The starting design was a 92-residue minibinder that laid its first helix along a DUF2491 family protein from Pseudomonas, with support from a loop and its fourth helix.

Target sequence: MGWLKRAMGLEAPQASGKASMSDEPKLPMGLALGRMICFKADVKALLVGSTEIVVPDDDKVMAIGEVDLGKGMRLVRCYLDNDDYFVQFVMSGPSEDDIDDIILFGYHDVKTLASKSELLRMIGPSSKIGMPYYELEGIEYARQWGTEDGQTEMTALTENVTSTSDGSYPVYHDCVLYARDLDLTNRREFLVLSAETDEPGNISLSTAVGVTLQLTDISVL

Starting binder sequence: NRIEELDDELQRLFSWFISLVRAQEAAEQGERYKYGPSEEDRSYEGFEEREELLTSGSAAEADAMADRVLEQMAEVRAELAEAREEEEEEQQ

Computed backbone of the complex, before any changes:
């Protein structure tokens, strides 16, 4: 119930301890940098017209991000070579088979911020980020974290990224998760808005739309 | 370890910076910042001073503190770079 429990506002992420070298968690589906994620034609056809995300072509994993959510829960984000998509796995244990959820995320917008005043306009009270409902291009999503009637604080997540080109580095997130039900069995559409900073000190605001995948929707080569 | 502690501190400072930017805009609009820090932030040194600034501070005070937090983040980044360089040297 990890990611879904957090998505329902039941539990905030916990500060993580250092992972033991002897207990390193496994990546799902044998994923590694350079492996190919393939999206089946059936899922592409199923999702057309039902979601705002377009399923991409099969592509290589060029970076893997990991987030410790505490209590044995973790996120694994597989960033594709196209730069527009990542596949997120919600893991409930250390085994590669401990997959609770799979979400295909596509970036709607990524903006590197030049100034504090630009950030203030985009995340402050005149922005809807953190309100119980958020509208993107005419579509309404419901906030998944927090119980406030008004704007909620953003949730801190530290992502540890390993890439083919840049080695390993942290990315610091403050984000809000939204979702809406789809007219499809056991599939939801997600919206993540994330303020991010990296090791050089860049600050960006990203907006990503995601859709539930089933394990049988993808394969890894 | 030291790298893990610095990473945690940088994340906390970034979250604090985000809160201050939100508090600044609220104050500019004649409103009060309506959110408290997270439960995890309550154990951080200076929590009560932060909470008072978010809820009662002027836009100018929030702006000035946000600038100071950015300076603190730059200092932590410098400490992180030193700690990582030391770790790499020990592993060679």
């Amino acid at each position: 119930m990890g990611w879904l429990k957090r998505a329902m506002g039941l539990e905030a992420p916990q500060a993580s301890g250092k992972a033991s070298m002897s207990d390193e968690p496994k990546l799902p589906m044998g994923l590694a940098l350079g492996r190919m994620i393939c999206f089946k034609a059936d899922v592409k056809a199923l999702l057309v017209g039902s979601t705002e995300i377009v399923v991409p072509d099969d592509d290589k994993v060029m970076a893997i991000g990991e987030v410790d959510l505490g209590k044995g829960m973790r996120l694994v984000r597989c960033y594709l070579d196209n730069d527009d998509y990542f596949v997120q796995f919600v893991m409930s244990g250390p085994s590669e088979d401990d997959i609770d959820d799979i979400i295909l995320f596509g970036y709607h917008d990524v903006k590197t911020l030049a100034s504090k005043s630009e950030l203030l306009r985009m995340i402050g009270p005149s922005s809807k980020i953190g309100m119980p409902y958020y509208e993107l291009e005419g579509i309404e999503y419901a906030r998944q974290w927090g119980t406030e009637d008004g704007q909620t604080e953003m949730t801190a997540l530290t992502e540890n990224v390993t890439s083919t080109s840049d080695g390993s580095y942290p990315v610091y997130h403050d984000c809000v998760l939204y979702a809406r039900d789809l007219d499809l069995t056991n599939r939801r559409e997600f919206l993540v808005l994330s303020a991010e900073t990296d090791e050089p000190g860049n600050i960006s605001l990203s907006t990503a739309v995601g859709v539930t995948l089933q394990l049988t929707d993808i394969s890894v080569l | 370890n030291r790298i893990e502690e610095l990473d945690d501190e940088l994340q906390r400072l970034f979250s604090w910076f985000i809160s201050l930017v939100r508090a600044q805009e609220a104050a500019e609009q004649g409103e009060r910042y309506k959110y408290g820090p997270s439960e995890e932030d309550r154990s951080y040194e200076g929590f009560e001073e932060r909470e008072e600034l978010l809820t009662s501070g002027s836009a100018a005070e929030a702006d000035a503190m946000a600038d100071r937090v950015l300076e603190q983040m730059a200092e932590v980044r410098a400490e992180l770079a030193e700690a990582r360089e030391e770790e790499e040297e020990e592993q060679q």

On helix 1, Gln11 and Phe14 met the target's strands around Tyr172, while Phe17 and Val21 faced the target helix carrying Lys116 and Leu119. The binder's Arg22 hydrogen-bonded to target backbone, and helix 4 formed salt bridges to the target's Lys116 and Glu199.

All structures and binding outcomes here come from computation, not measurement. Each variant was built from the best design so far, called the reference, and compared with it.

## S38T

Ser38, in a binder loop, had no lasting contact with the target. Replacing it with threonine left predicted affinity about the same. Thr38 also stayed clear, so its extra methyl group probably had nothing to engage.

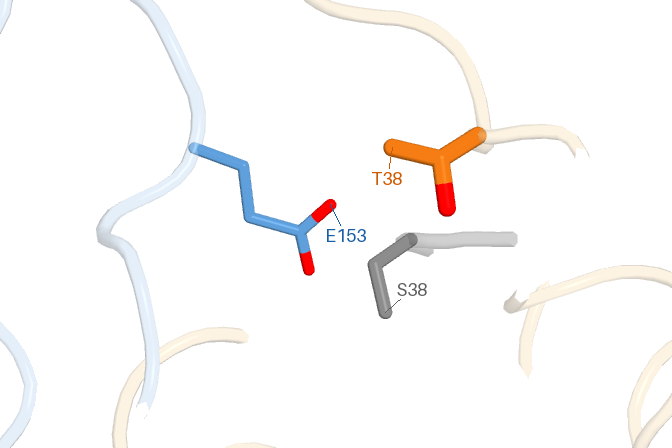
S38T near target Glu153, with the old side chain in gray, the new one in orange and the target in blue. The close-ups each come from a single predicted structure, whose polar contacts are dashed; the text counts only contacts that most of the models share.

## R84N

Arg84 on helix 4 lay against the target's Pro170 and formed a salt bridge with Glu199. With asparagine there, predicted affinity hardly moved. The shorter side chain lost both contacts, suggesting that they contributed little overall.

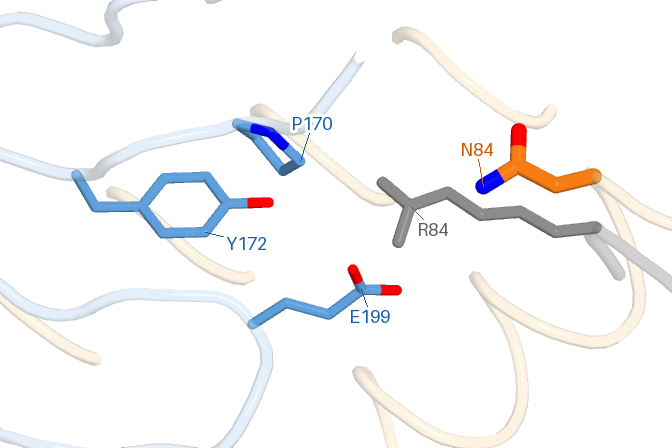
R84N beside target Pro170, Tyr172 and Glu199.

## E25I

Glu25 on helix 1 touched the target's Leu120, Gly124 and Pro125, and hydrogen-bonded to Ser126 and the Gly124 backbone. Isoleucine gave a similar predicted affinity. It lost those hydrogen bonds but rested against target Leu120, Ile123 and Gly124, so nonpolar contact may have made up the difference.

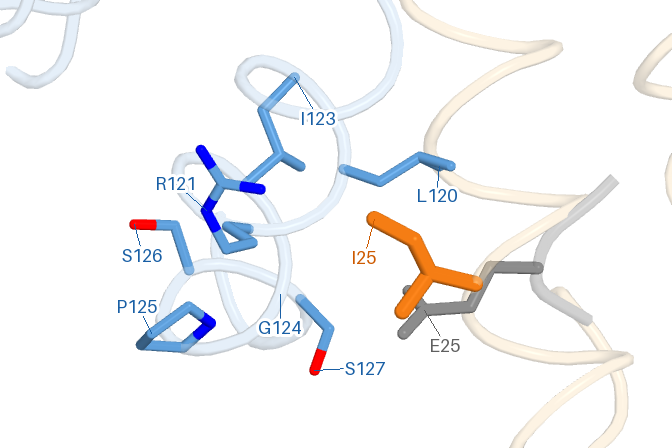
E25I with target Leu120, Arg121 and the stretch from Ile123 to Ser127.

## D7I

Early in helix 1, Asp7 made a hydrogen bond to the target's Tyr172. Predicted affinity was higher with isoleucine, and this variant became the reference. Ile7 nestled against target Pro170 and Tyr172. Their rings likely suit a hydrophobic neighbor better than a carboxylate, which is costly to pull out of water.

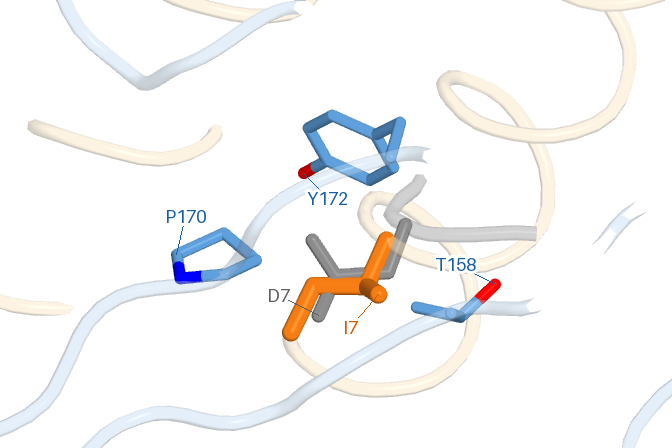
D7I among target Thr158, Pro170 and Tyr172.

## R22Y

From helix 1, Arg22 hydrogen-bonded to the target backbone at Ile123, Ile129 and Thr152. Tyrosine lowered predicted affinity and was not kept. The binder adopted a different pose, with Tyr22 against target Thr155, Ala156 and Leu157 and bonded to the Ala156 backbone. Arginine can donate hydrogen bonds to several carbonyls at once, a role that tyrosine probably could not fill.

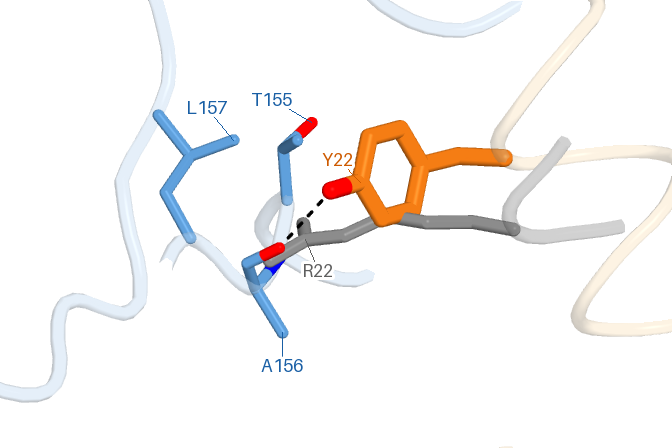
R22Y near target Thr155, Ala156 and Leu157, with the old binder overlaid on the new pose.

## Q24E/E25D

Gln24 and Glu25 on helix 1 both touched the target's Leu120, and Glu25 also reached the adjoining target loop. Together, the replacements gave lower predicted affinity and were dropped. The binder shifted, and neither Glu24 nor Asp25 held a contact. Added negative charge beside a leucine and a shorter reach are plausible causes, but the pair did not separate them.

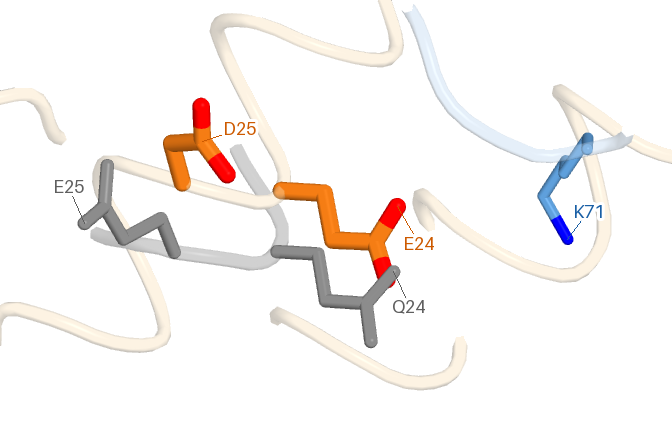
Q24E/E25D with target Lys71, the old binder superimposed on the new pose.

## E25M

This variant put methionine in place of Glu25, which spanned the target's Leu120 and the loop through Ser126. Predicted affinity was essentially unchanged, so glutamate stayed. Met25 touched target Leu120 and Gly124 without hydrogen bonding, again suggesting that this position did not need a charge.

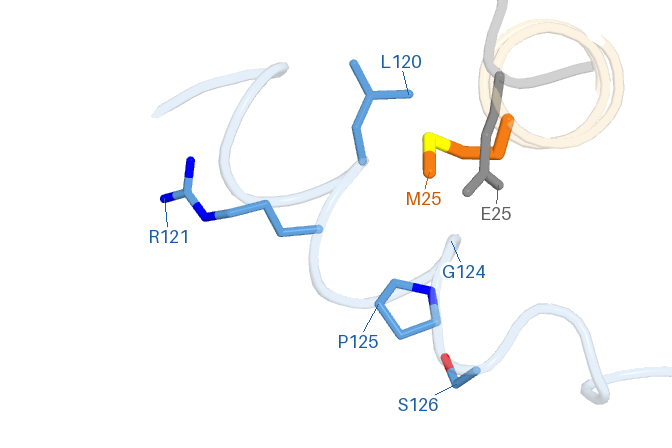
E25M alongside target Leu120, Arg121, Gly124, Pro125 and Ser126.

## F14S

Phe14, in the middle of helix 1, covered the target's strands at Tyr172 to Asp174 and Ala195 to Thr197. With serine, predicted affinity was far lower, and the variant was discarded. The binder could not be placed reliably, leaving no new contacts to interpret. Losing the ring probably removed a central piece of the packing.

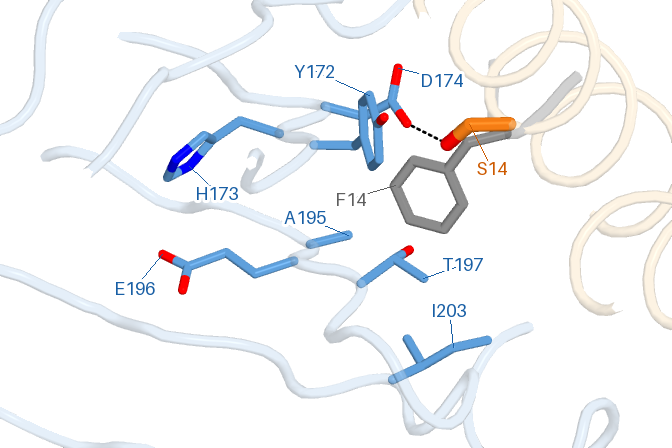
F14S with target Tyr172 to Asp174, Ala195 to Thr197, and Ile203.

## Q11H

Gln11 on helix 1 lay against the target's Ala156 and Tyr172, hydrogen-bonding to Thr158 and the His173 backbone. Histidine made predicted affinity much lower, so the reference stood. No dependable binding arrangement emerged. A rigid ring may be unable to position its polar atoms as glutamine's flexible side chain did.

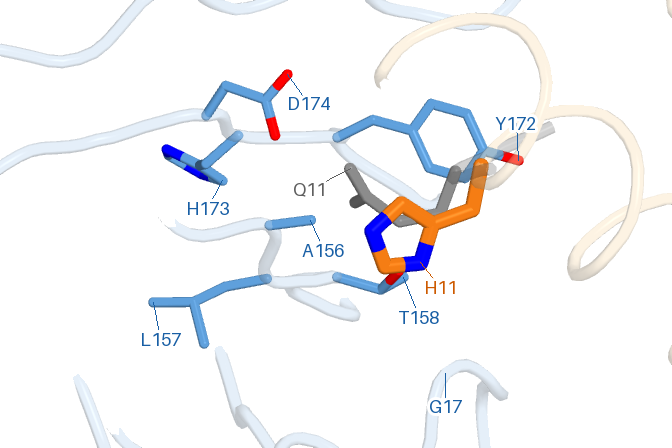
Q11H amid target Gly17, Ala156 to Thr158, and Tyr172 to Asp174.

## R77H

Arg77 on helix 4 hydrogen-bonded to the target's Thr197 and the backbone of Asp198 and Glu199. Little happened to predicted affinity with histidine, and arginine was retained. His77 simply leaned on target Glu199, which suggests that those hydrogen bonds were dispensable.

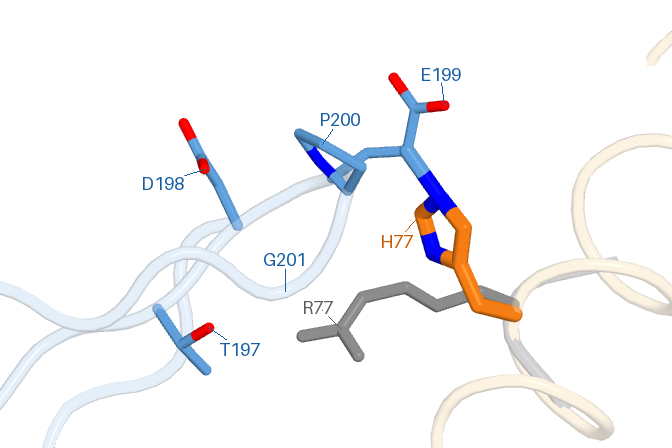
R77H beside the target stretch from Thr197 to Gly201.

## G36K

Gly36, in a binder loop, made a backbone hydrogen bond to the target's Glu153. The lysine variant had higher predicted affinity and became the reference, carrying D7I with it. Lys36 kept the backbone bond and added a salt bridge to target Glu148. A long, positive side chain likely suits this acidic part of the target.

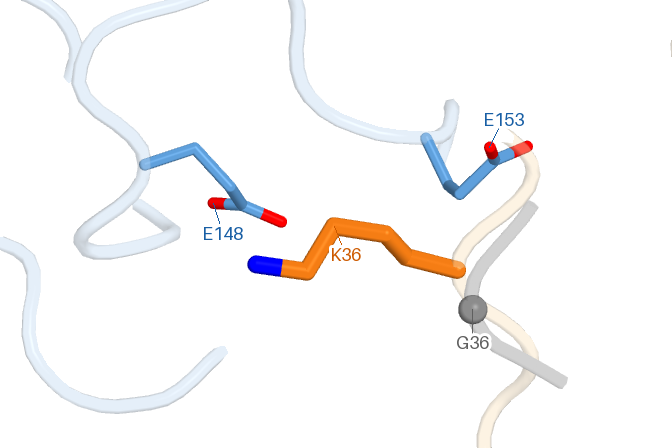
G36K with target Glu148 and Glu153.

## S19R/V21L

On helix 1, Ser19 only grazed the target's Glu153, while Val21 sat against target Lys116, Leu119, Leu120 and Ile123. Predicted affinity was higher for the pair, and both replacements joined the reference. Arg19 formed a salt bridge with Glu153, and Leu21 kept valine's partners except Ile123. The charge pairing is a plausible explanation, though leucine may also have fitted better, and neither was tried alone.

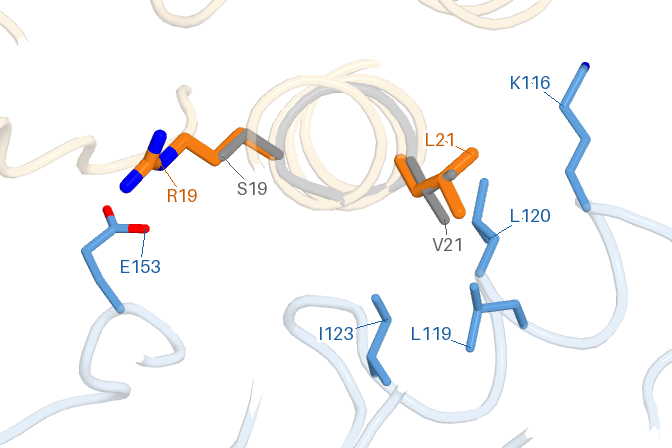
S19R/V21L facing target Lys116, Leu119, Leu120, Ile123 and Glu153.

## F14N

The binder's Phe14 still rested on target Tyr172, His173 and Ala195 to Thr197. Asparagine sent predicted affinity far lower and was rejected. Asn14 touched Tyr172 and hydrogen-bonded to the target's Asp174 and Thr197. Taken with the serine result, this suggests that a small polar residue cannot replace the ring's broad nonpolar surface, even when it finds partners.

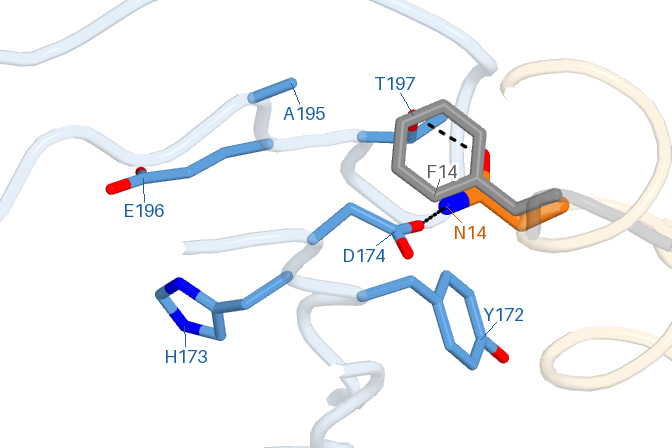
F14N against target Tyr172 to Asp174 and Ala195 to Thr197.

## F17W/A26K

Phe17 on helix 1 contacted the target's Lys116 and Ile203, and Ala26, farther along, just brushed target Pro125. This variant came out lower in predicted affinity and was set aside. Trp17 met target Leu119 and Ile203, Lys26 lay against Pro125, and the binder's Gln24 lost its contact with target Leu120. Either larger side chain could have disturbed how the helix sat.

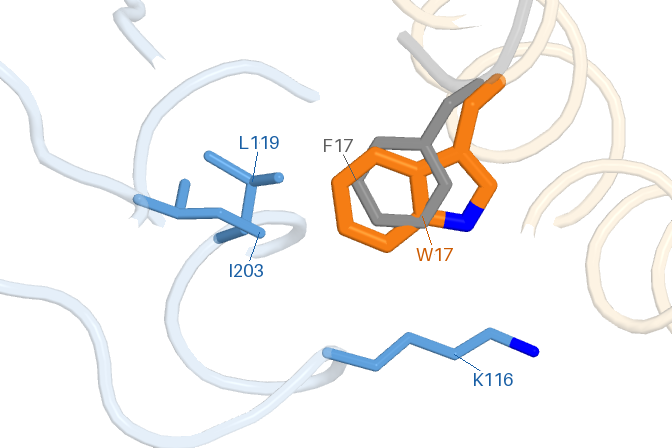
The F17W replacement with target Lys116, Leu119 and Ile203.

## L10H/E25D

On helix 1, Leu10 touched the target's Tyr172, while Glu25 met target Leu120, Gly124 and Pro125 and bonded to the Ser126 backbone. Predicted affinity stayed about level, leaving the reference in place. His10 still touched Tyr172, and Asp25 kept the packing without the hydrogen bond. Aspartate was thus tolerated here, hinting that Q24E mattered in the earlier pair, although the backgrounds differed.

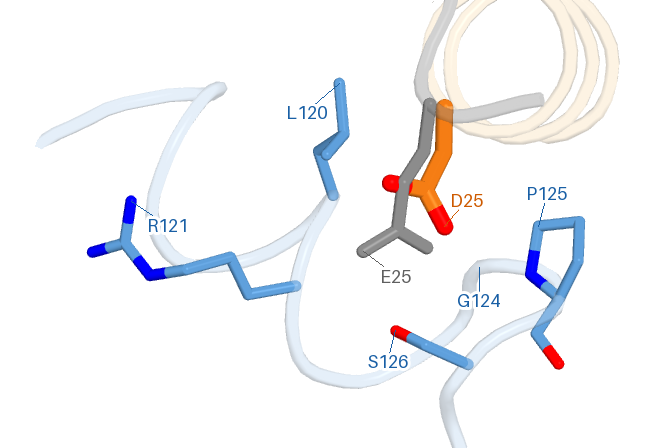
The E25D replacement near target Leu120, Arg121 and Gly124 to Ser126.

## A26K

Here lysine alone replaced the binder's Ala26, which had only skimmed target Pro125. The result was lower predicted affinity, so alanine remained. Lys26 pressed against Pro125, but the binder's Gln24 lost target Leu120, and its Glu25 lost target Gly124 and Ser126. The extra bulk may have nudged this end of the helix away. A26K could therefore account for the decline with F17W/A26K, leaving tryptophan's own effect unknown.

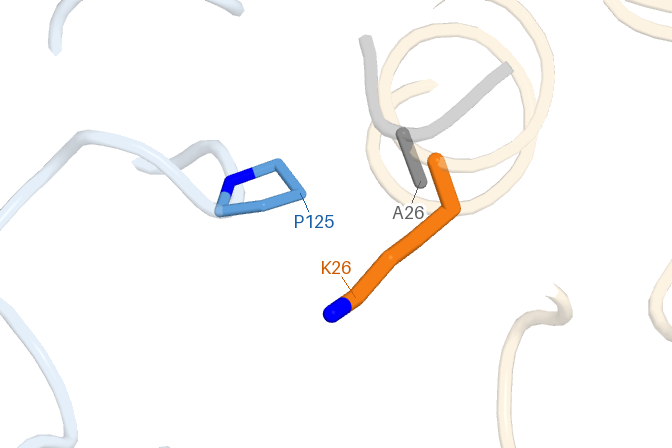
A26K next to target Pro125.

## Q11H on the updated reference

The binder's Gln11 now hydrogen-bonded to target Asp174 as well as Thr158 and the His173 backbone. Predicted affinity was lower with histidine, though less sharply than before, and glutamine was kept. His11 touched target Gly17, Ala156, Leu157 and Tyr172 and preserved the Thr158 bond, but lost those to His173 and Asp174. Both attempts suggest that this site favors the geometry of glutamine's amide.

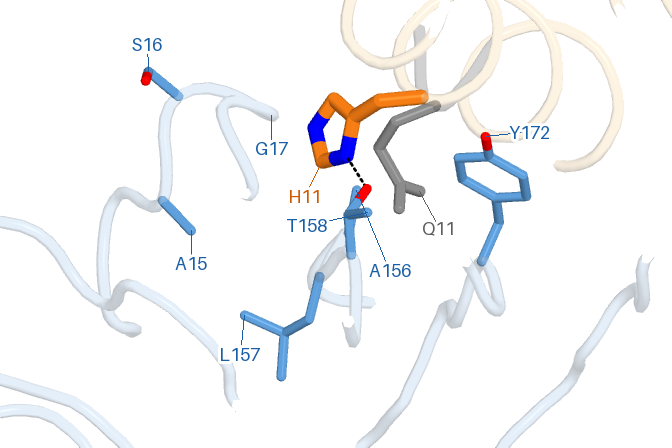
Q11H with target Ala15 to Gly17, Ala156 to Thr158, and Tyr172.

## What the predictions favor

The best design was D7I/S19R/V21L/G36K, with a confidently modelled interface and far higher predicted affinity than the start.

Final binder sequence: NRIEELIDELQRLFSWFIRLLRAQEAAEQGERYKYKPSEEDRSYEGFEEREELLTSGSAAEADAMADRVLEQMAEVRAELAEAREEEEEEQQ

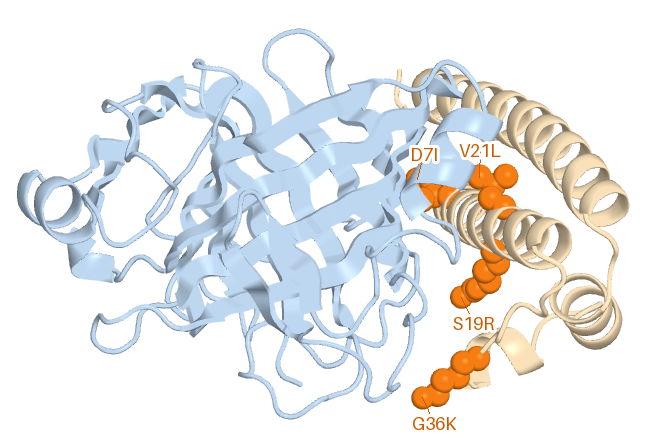
The final complex, with the target in pale blue, the binder in pale orange and the D7I/S19R/V21L/G36K side chains as orange spheres.

Against this target, the predictions favor an interface carried by helix 1: a broad hydrophobic ring at binder position 14, glutamine at 11 to hydrogen-bond with the target's strands, and arginine at 22 to reach its backbone. Around that core, they favor a hydrophobic side chain at 7 against target Tyr172 and a positive one at 36 near target Glu148. Arginine at 19, facing target Glu153, and leucine at 21, facing the target helix, were favored as a pair.

Binder positions 10, 25, 38, 77 and 84 appeared more forgiving. The predictions argue against small polar residues at 14, histidine at 11, tyrosine at 22, lysine in place of the small Ala26, and the Q24E/E25D combination.